How does a small protein hold a surface where greasy side chains, charged groups and an exposed strand edge lie side by side? It must cover the hydrophobic parts without leaving the polar ones short of partners. That is the problem posed by this site on a NUDIX family hydrolase from Lachnospiraceae.

Target sequence: MLIAERIRGRRKTMSEQIKRVNRELKFKGTIIDFYQDTMEINGDHTVVWDFIKHKGAAAVVPVTEDGKILMVRQYRNALERYTLEIPAGALDEEGEPGFKCAARELEEETGYKSEELEWLITLRTTVAFCNEKIEVYVAKNLIPSNSI

The starting design is a 63-residue minibinder: MTDDEKAAYKGAVVHSQLQLDLEEMKGKEITFNIGEYDVKIDFKNGIPITVTKDGKSLTYPVV

Predicted starting complex, target first:
């Protein structure tokens, strides 16, 4: 039964009131935690929504001296192919500063580092069922990091 | 960063996140707005990102 159909038939209101009354861990994965949330609608009835908890990520737009944007090939198992993407990776732990993660992932994925990262935009990527947040930075003045 | 640089770099972010079906996009482009800029991503030649404002364009190649 679609909640929208019941609401459309009513003349009287009011923005829909939605409250989470329970969140239950159903499966602890390698990189995600899967929950089911019990949601109370208008004090009237409940529904169950799936929720995936993600600790967050950072990404970086690396810019060369001549203004070109550097990207990397990334295998994405969900797509079963390689993509062309800006460097990115998950936080090492919840609460890690995004600029620190962005700097680490830049160096690991490109072999370059930068002394100054500037915040560009923050993304919410999978809002239907996941709380993933990605802080995106721009890195200029790229320096090779292969000093062995 | 300048406002045109920000728009172009956000275009790169859009490309990176969207991952359009490349077979369907062969030889095509997408265009959208960021503020006053028209941002174009071209899937023909190396995926350059072009930002246009007031009839003037700047192009940022991807490597």
């Amino acid at each position: 039964m679609l909640i929208a159909e019941r609401i459309r038939g009513r003349r009287k209101t009011m923005s829909e009131q939605i409250k989470r009354v329970n969140r239950e861990l159903k499966f602890k994965g390698t990189i995600i935690d899967f929950y089911q949330d019990t949601m109370e609608i208008n004090g009237d009835h409940t529904v169950v929504w799936d929720f995936i908890k993600h600790k967050g990520a950072a990404a970086v737009v690396p810019v060369t001296e001549d203004g070109k944007i550097l990207m990397v090939r990334q295998y994405r198992n969900a797509l079963e192919r390689y993509t062309l993407e800006i460097p990115a990776g998950a936080l090492d732990e919840e609460g890690e500063p995004g600029f620190k993660c962005a700097a680490r992932e830049l160096e690991e994925e490109t072999g370059y580092k930068s002394e100054e990262l500037e915040w560009l935009i923050t993304l919410r990527t999978t809002v239907a069922f996941c709380n993933e947040k990605i802080e995106v930075y721009v890195a200029k003045n790229l320096i090779p990091s292969n000093s062995i | 960063m300048t406002d045109d640089e920000k728009a172009a770099y956000k275009g790169a972010v859009v490309h990176s996140q969207l991952q359009l079906d490349l077979e369907e996009m062969k030889g095509k482009e997408i265009t959208f707005n960021i503020g006053e800029y028209d941002v174009k991503i071209d899937f023909k030649n190396g995926i350059p990102i072009t930002v246009t404002k007031d009839g003037k364009s700047l192009t940022y190649p991807v490597v």

Its first helix lies across the target's Ile69, Leu120 and neighboring residues, the following loop reaches the target's Arg81, and its last strand pairs with the target's backbone at Ile69 and Met71. All structures and outcomes here come from computation, and none from experiment. Each variant changes the running best and is compared with it.

What follows from Gln17→Asn + Leu20→Asn? The binder's Gln17, in the helix, rests against the target's Leu123, while Leu20, in the loop, only grazes the target's Arg81.

Prediction: The variant ranks far higher and becomes the running best. Asn17 just brushes the target's Leu123 and Thr125, but Asn20 hydrogen-bonds through its backbone to Arg81, and the binder's Asp21 gains a salt bridge to that arginine. The binder's Gln19 leaves the target's Thr83. A better-seated loop is a plausible cause, although neither change is tested alone.

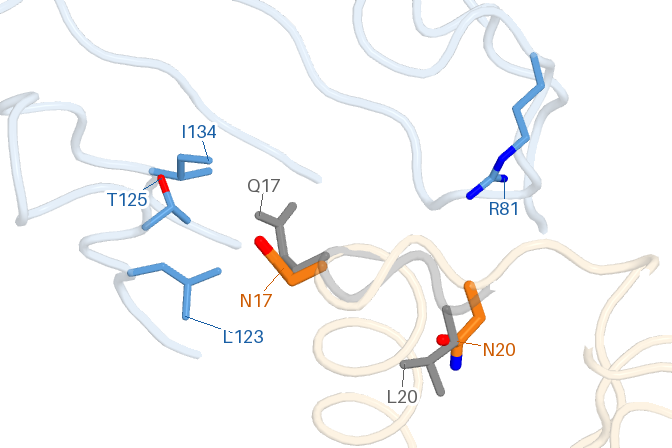
Gln17→Asn + Leu20→Asn, with old side chains in gray, new ones in orange and the target's Arg81, Leu123 and Thr125 in blue. In every panel, a dashed line is a polar contact in that particular model; only those that persist from model to model count as bonds in the text.

How does Ala12→Gly + Asn17→Ser fare? Both sit in the binder's helix, Ala12 against the target's Ile69 and Asn17 at the fringe of its Leu123 and Thr125.

Prediction: The pair is predicted to be very damaging, and no reliable binding arrangement emerges. Glycine removes a methyl group from the interface and tends to loosen helices, which may matter, though serine could contribute too.

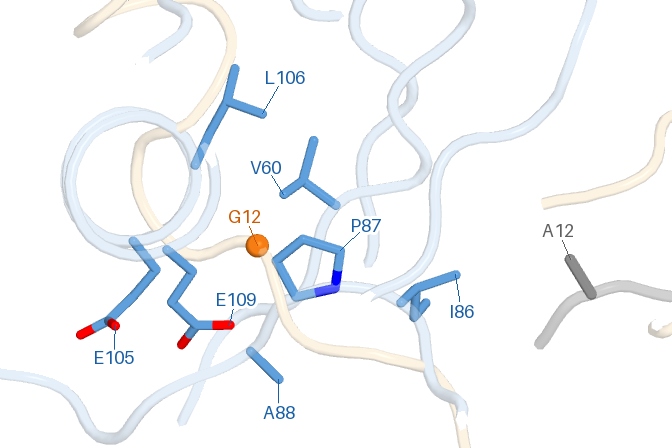
Ala12→Gly, overlaid on the earlier pose, with the target's Ile86, Pro87 and Ala88.

What about Tyr9→Phe + Asn17→Gln? The binder's Tyr9 projects from the helix among the target's Val61, Val63, Ile69, Leu120, Val138 and Lys140, while Asn17 still skims its Leu123 and Thr125.

Prediction: This variant ranks higher, and both changes carry forward. Phe9 keeps the hydrophobic partners, though not Lys140 in this model, and the restored Gln17 settles against Leu123. The binder's Met1 gains a backbone hydrogen bond to the target's Glu118, and its Tyr60 meets the target's Gly67 and Ile69, while its Ile47 slips off the target's Leu84. Such a greasy pocket may prefer a ring without a hydroxyl, but the credit cannot be divided.

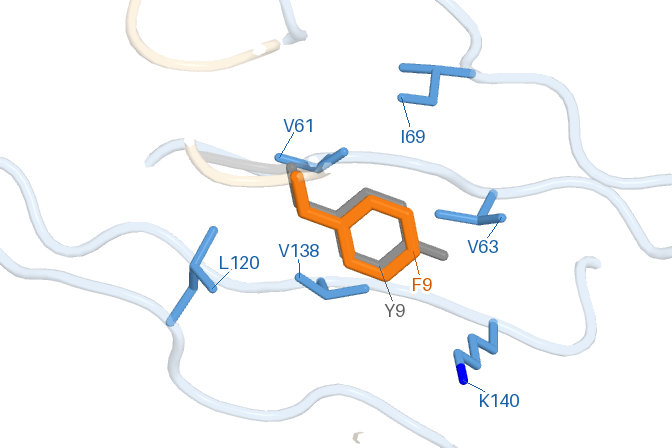
Tyr9→Phe among the target's Val61, Val63, Ile69, Leu120, Val138 and Lys140.

What does His15→Leu do? This helix residue of the binder touches the target's Met71 and hydrogen-bonds to the backbone of its Leu84.

Prediction: The change is predicted to improve binding and joins the running best. Leu15 gives up the hydrogen bond and keeps the Met71 contact. Leucine suits both a helix and a nonpolar methionine neighbor, which apparently outweighs the lost bond.

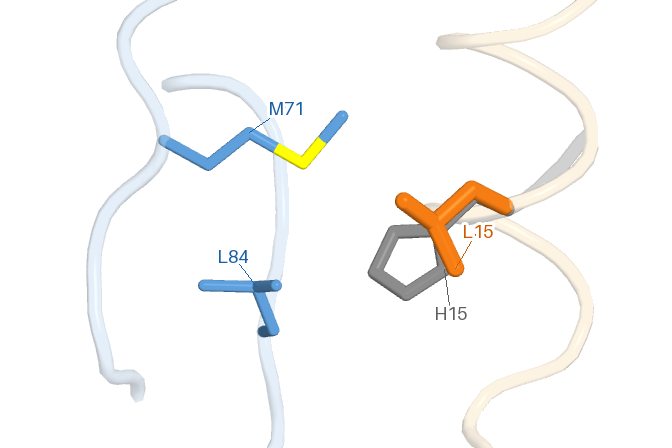
His15→Leu beside the target's Met71 and Leu84.

Where does Glu5→Gln + Tyr60→Met lead? The binder's Glu5, early in the helix, forms a salt bridge with the target's Lys140, and Tyr60, on the last strand, covers the target's Val63, Gly67 and Ile69.

Prediction: It ranks far lower, with the binder's placement left uncertain. A charge pair and a broad aromatic face disappear together, and either loss could be responsible.

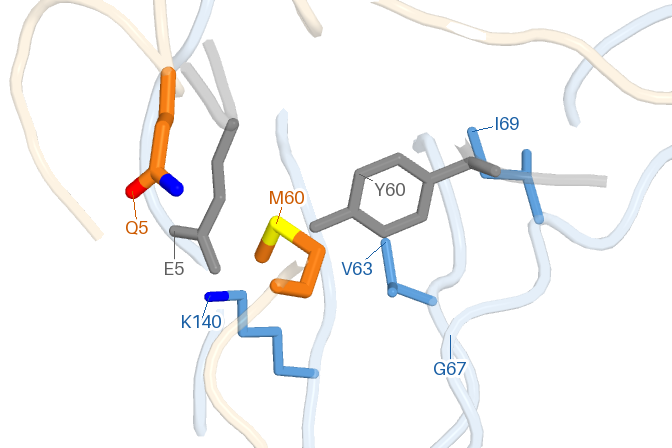
Glu5→Gln + Tyr60→Met, overlaid on the earlier pose, with the target's Val63, Gly67, Ile69 and Lys140.

What is the effect of Pro61→Glu? In the binder's last strand, Pro61 leans on the target's Lys68 and shares a backbone hydrogen bond with its Ile69.

Prediction: The change is predicted to be tolerated, ranking about level, so the running best keeps proline. Glu61 loses the Lys68 contact, retains the Ile69 bond and adds a backbone bond to the target's Gly67. Unlike proline, glutamate has a backbone NH to donate, and the gain and loss may cancel.

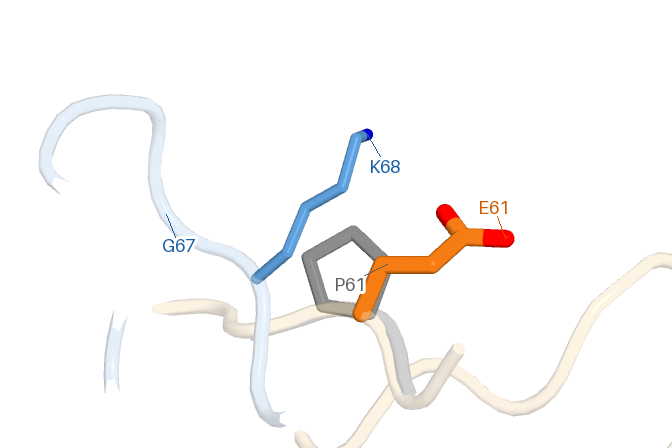
Pro61→Glu beside the target's Gly67 and Lys68.

How does the design respond to Ser16→Asn + Asp21→Ser? The binder's Ser16 nestles against the target's Glu85 and Ile86, hydrogen-bonding to the latter's backbone, and Asp21 in the loop lies against the target's Arg81.

Prediction: Binding is predicted to be severely impaired, and the complex cannot be modelled with confidence. Asparagine may be too large for the serine's niche, while Ser21 removes a negative charge beside the arginine.

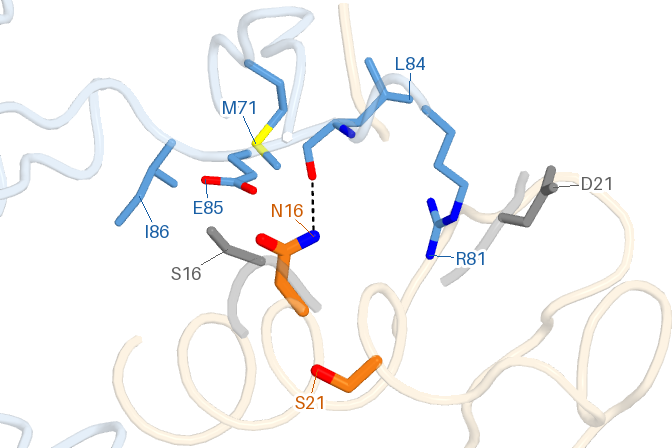
Ser16→Asn + Asp21→Ser with the target's Arg81, Glu85 and Ile86.

What happens with Lys6→Glu + Leu15→Met? Along the binder's helix, Lys6 touches the target's Leu120 and Leu15 touches its Met71.

Prediction: This pair ranks much lower and yields no dependable pose. Glutamate offers less hydrocarbon than lysine for covering a leucine, and methionine is more flexible than leucine. Either might weaken the fit.

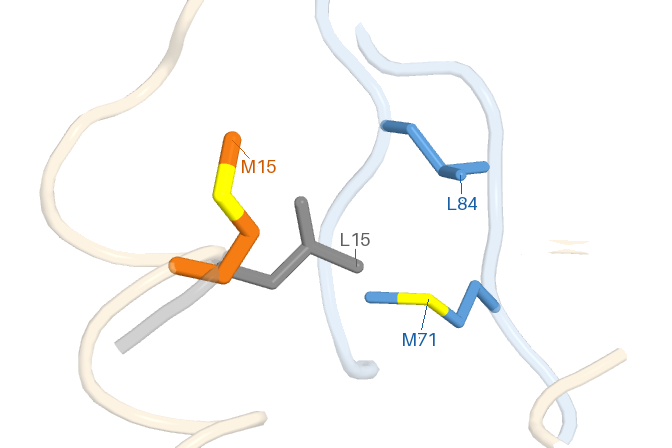
Leu15→Met beside the target's Met71 and Leu84.

How about Leu15→Gly + Leu22→Met? The binder's Leu15 meets the target's Met71 from the helix, and Leu22 meets the target's Leu84 from the loop.

Prediction: The combination is predicted to be highly damaging, leaving the binding mode unresolved. Glycine plausibly uncovers Met71 and destabilizes the helix, though the change at position 22 cannot be cleared.

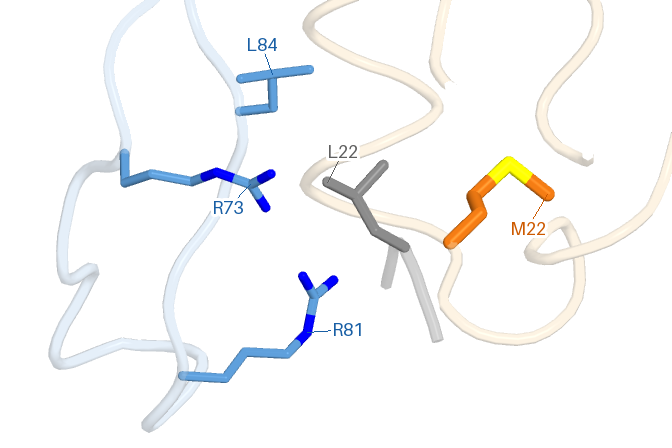
Leu22→Met, overlaid on the earlier pose, near the target's Arg73, Arg81 and Leu84.

What comes of Lys10→Phe + Gln17→Asp? These binder helix residues lie against the target's Leu120 and Leu123, respectively.

Prediction: The variant ranks far below the running best, without a trustworthy placement. Aspartate puts a charge near a leucine and favors helices less than glutamine does. Phenylalanine suits a leucine chemically, but its rigid ring may not fit here.

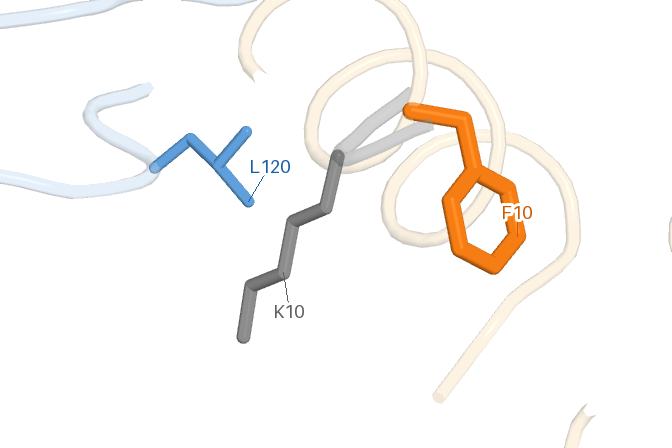
Lys10→Phe beside the target's Leu120.

What should we expect from Gln19→Ile + Tyr60→Phe? The binder's loop residue Gln19 hydrogen-bonds to the target's Glu85 and, through its backbone, to Arg81. Its Tyr60 spans the target's Val63, Gly67 and Ile69.

Prediction: The changes are predicted to impair binding sharply, and no convincing complex forms. Isoleucine's side chain cannot hydrogen-bond to Glu85, which is a likely cost, but the missing hydroxyl at position 60 may also count.

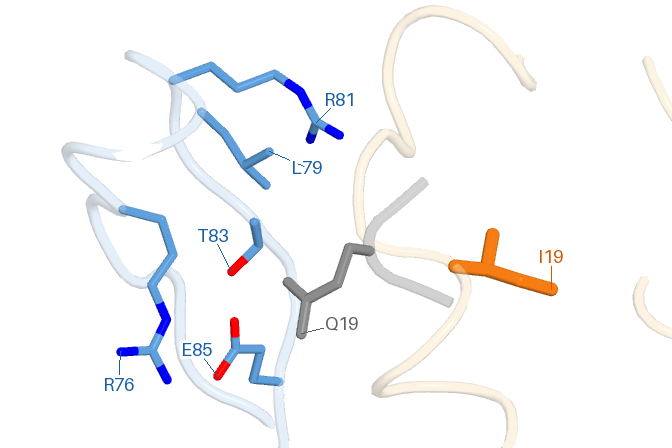
Gln19→Ile, overlaid on the earlier pose, near the target's Arg81, Thr83 and Glu85.

How does Phe9→Leu + Tyr60→Met compare? In the running best, the binder's Phe9 fills the pocket around the target's Val61, Leu120 and Val138 and also reaches its Lys140. Both Phe9 and Tyr60 touch the target's Val63 and Ile69.

Prediction: It ranks much lower, and the binder's position is again doubtful. Both replacements are hydrophobic, so the trouble may lie in losing the size and flat shape of the rings.

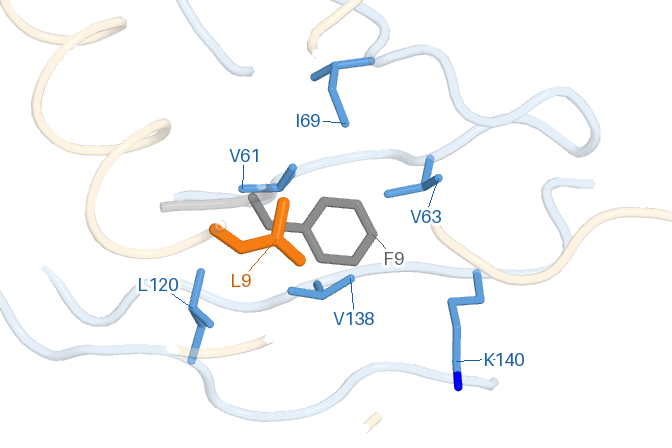
Phe9→Leu among the target's Val61, Val63, Ile69, Leu120 and Val138.

What does Val13→Gln + Ile47→Leu bring? The binder's Val13 contacts the target's Leu123 from the helix, while its loop residue Ile47 makes only glancing contact with the target's Leu84.

Prediction: The pair is predicted to be strongly damaging, with no settled pose. A longer, polar glutamine may fit poorly where valine meets leucine, although the swap at position 47 could disturb the binder's own fold.

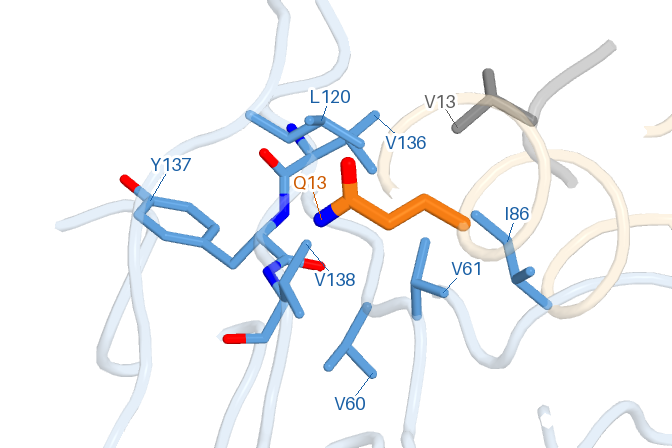
Val13→Gln, overlaid on the earlier pose, with the target's Val61, Ile86, Leu120 and Val136.

What results from Phe9→Leu + Tyr60→Val? The binder's Phe9 occupies the hydrophobic pocket, and Tyr60 lies alongside, over the target's Val63, Gly67 and Ile69.

Prediction: This variant also ranks far lower. Leu9 no longer reaches the target's Val61 or Lys140, and Val60 holds on only to Ile69. The binder's Val13 picks up the target's Ile121, but its Met1 loses the Glu118 hydrogen bond and the Leu120 contact. The smaller side chains appear to leave the patch underfilled.

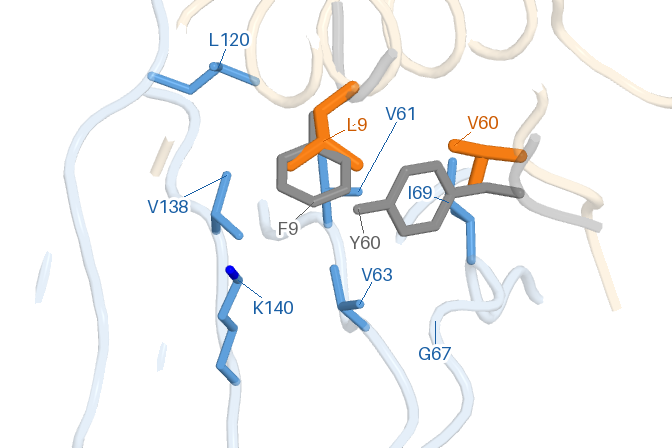
Phe9→Leu + Tyr60→Val with the target's Val61, Val63, Gly67, Ile69 and Lys140.

What does Phe9→Glu do on its own? The binder's ring is surrounded by the target's Val61, Val63, Ile69, Leu120 and Val138, with Lys140 also in reach.

Prediction: This single change is predicted to impair binding greatly, and no credible pose remains. Burying a carboxylate among hydrocarbon side chains probably costs more than any attraction to Lys140 could repay.

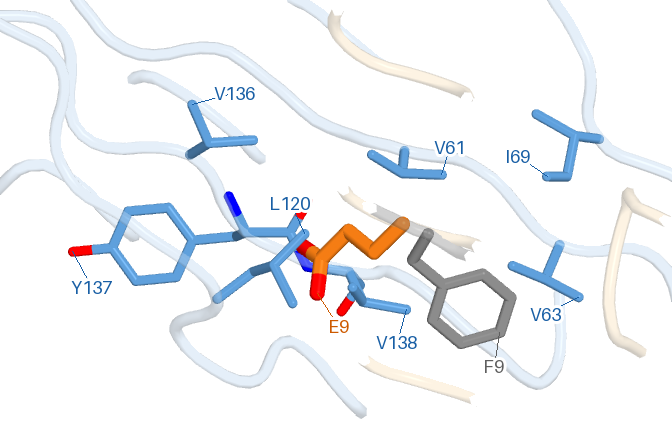
Phe9→Glu, overlaid on the earlier pose, among the target's Val61, Val63, Ile69, Leu120 and Val138.

How does Glu5→Tyr + Pro61→Tyr turn out? The binder's Glu5 pairs with the charge of the target's Lys140, and Pro61 touches the target's Lys68 while bonding to the backbone of Ile69.

Prediction: The variant falls far lower in rank. Tyr5 hardly reaches Lys140, and Tyr61 makes backbone bonds to Gly67 and Ile69, as Glu61 did. The binder's Met1 loses its bond to the target's Glu118, and its Phe9 loses the target's Ile69. Since position 61 has tolerated another replacement, the broken salt bridge is the likelier cause, though a bulky Tyr61 may contribute.

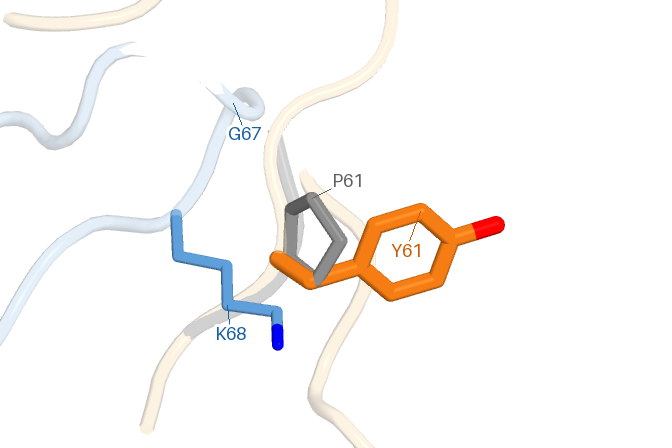
Pro61→Tyr beside the target's Gly67 and Lys68.

What is the outcome of Lys10→Glu + Leu22→Met? The binder's Lys10 rests on the target's Leu120, and its Leu22 on the target's Leu84.

Prediction: Together they are predicted to be very damaging. Both new residues keep those partners, yet the binder's Lys6 parts from the target's Leu120 and its Val13 from the target's Leu123. The charge reversal may shift the helix, but these contacts do not fully explain so large a drop.

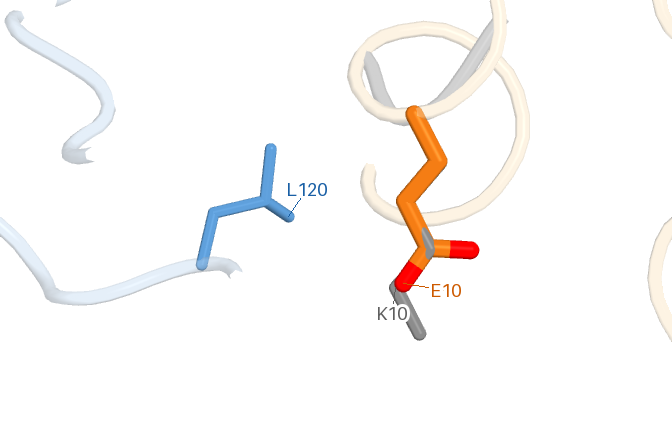
Lys10→Glu beside the target's Leu120.

The best design overall carries Tyr9→Phe + His15→Leu + Leu20→Asn, with Gln17 restored. It ranks far higher than the start, and its interface is modelled with confidence.

Final sequence: MTDDEKAAFKGAVVLSQLQNDLEEMKGKEITFNIGEYDVKIDFKNGIPITVTKDGKSLTYPVV

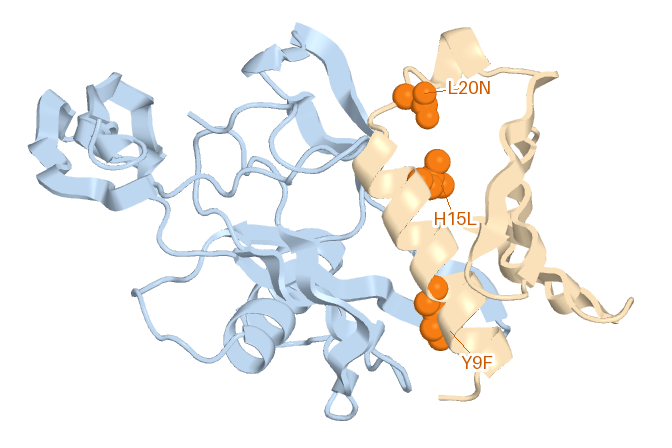
The whole final complex, with the target in pale blue, the binder in pale orange and side chains that differ from the start as orange spheres.

What, then, does this target want? The predictions favor a nonpolar aromatic ring at binder position 9, filling the pocket formed by the target's Val61, Val63, Ile69, Leu120 and Val138, and leucine at binder position 15 against the target's Met71. These have the most direct support, from single changes.

Paired changes suggest the rest, less firmly. On the binder, the predictions favor Tyr60 beside the pocket, Ala12 and Val13 on the helix face, Lys6 and Lys10 over the target's Leu120, and Leu22 against its Leu84. For polar partners they favor the binder's Glu5 at the target's Lys140, a small Ser16 at the target's Ile86 backbone, and a loop of Gln19, Asn20 and Asp21 engaging the target's Arg81 and Glu85. The binder's last strand pairs with the target through its backbone, and position 61 accepts proline or glutamate.

The predictions weigh against a charge in the pocket and, more tentatively, against shrinking both aromatic residues, putting glycine on the helix face, reversing the lysines' charges or removing the side chains that meet the target's charged groups.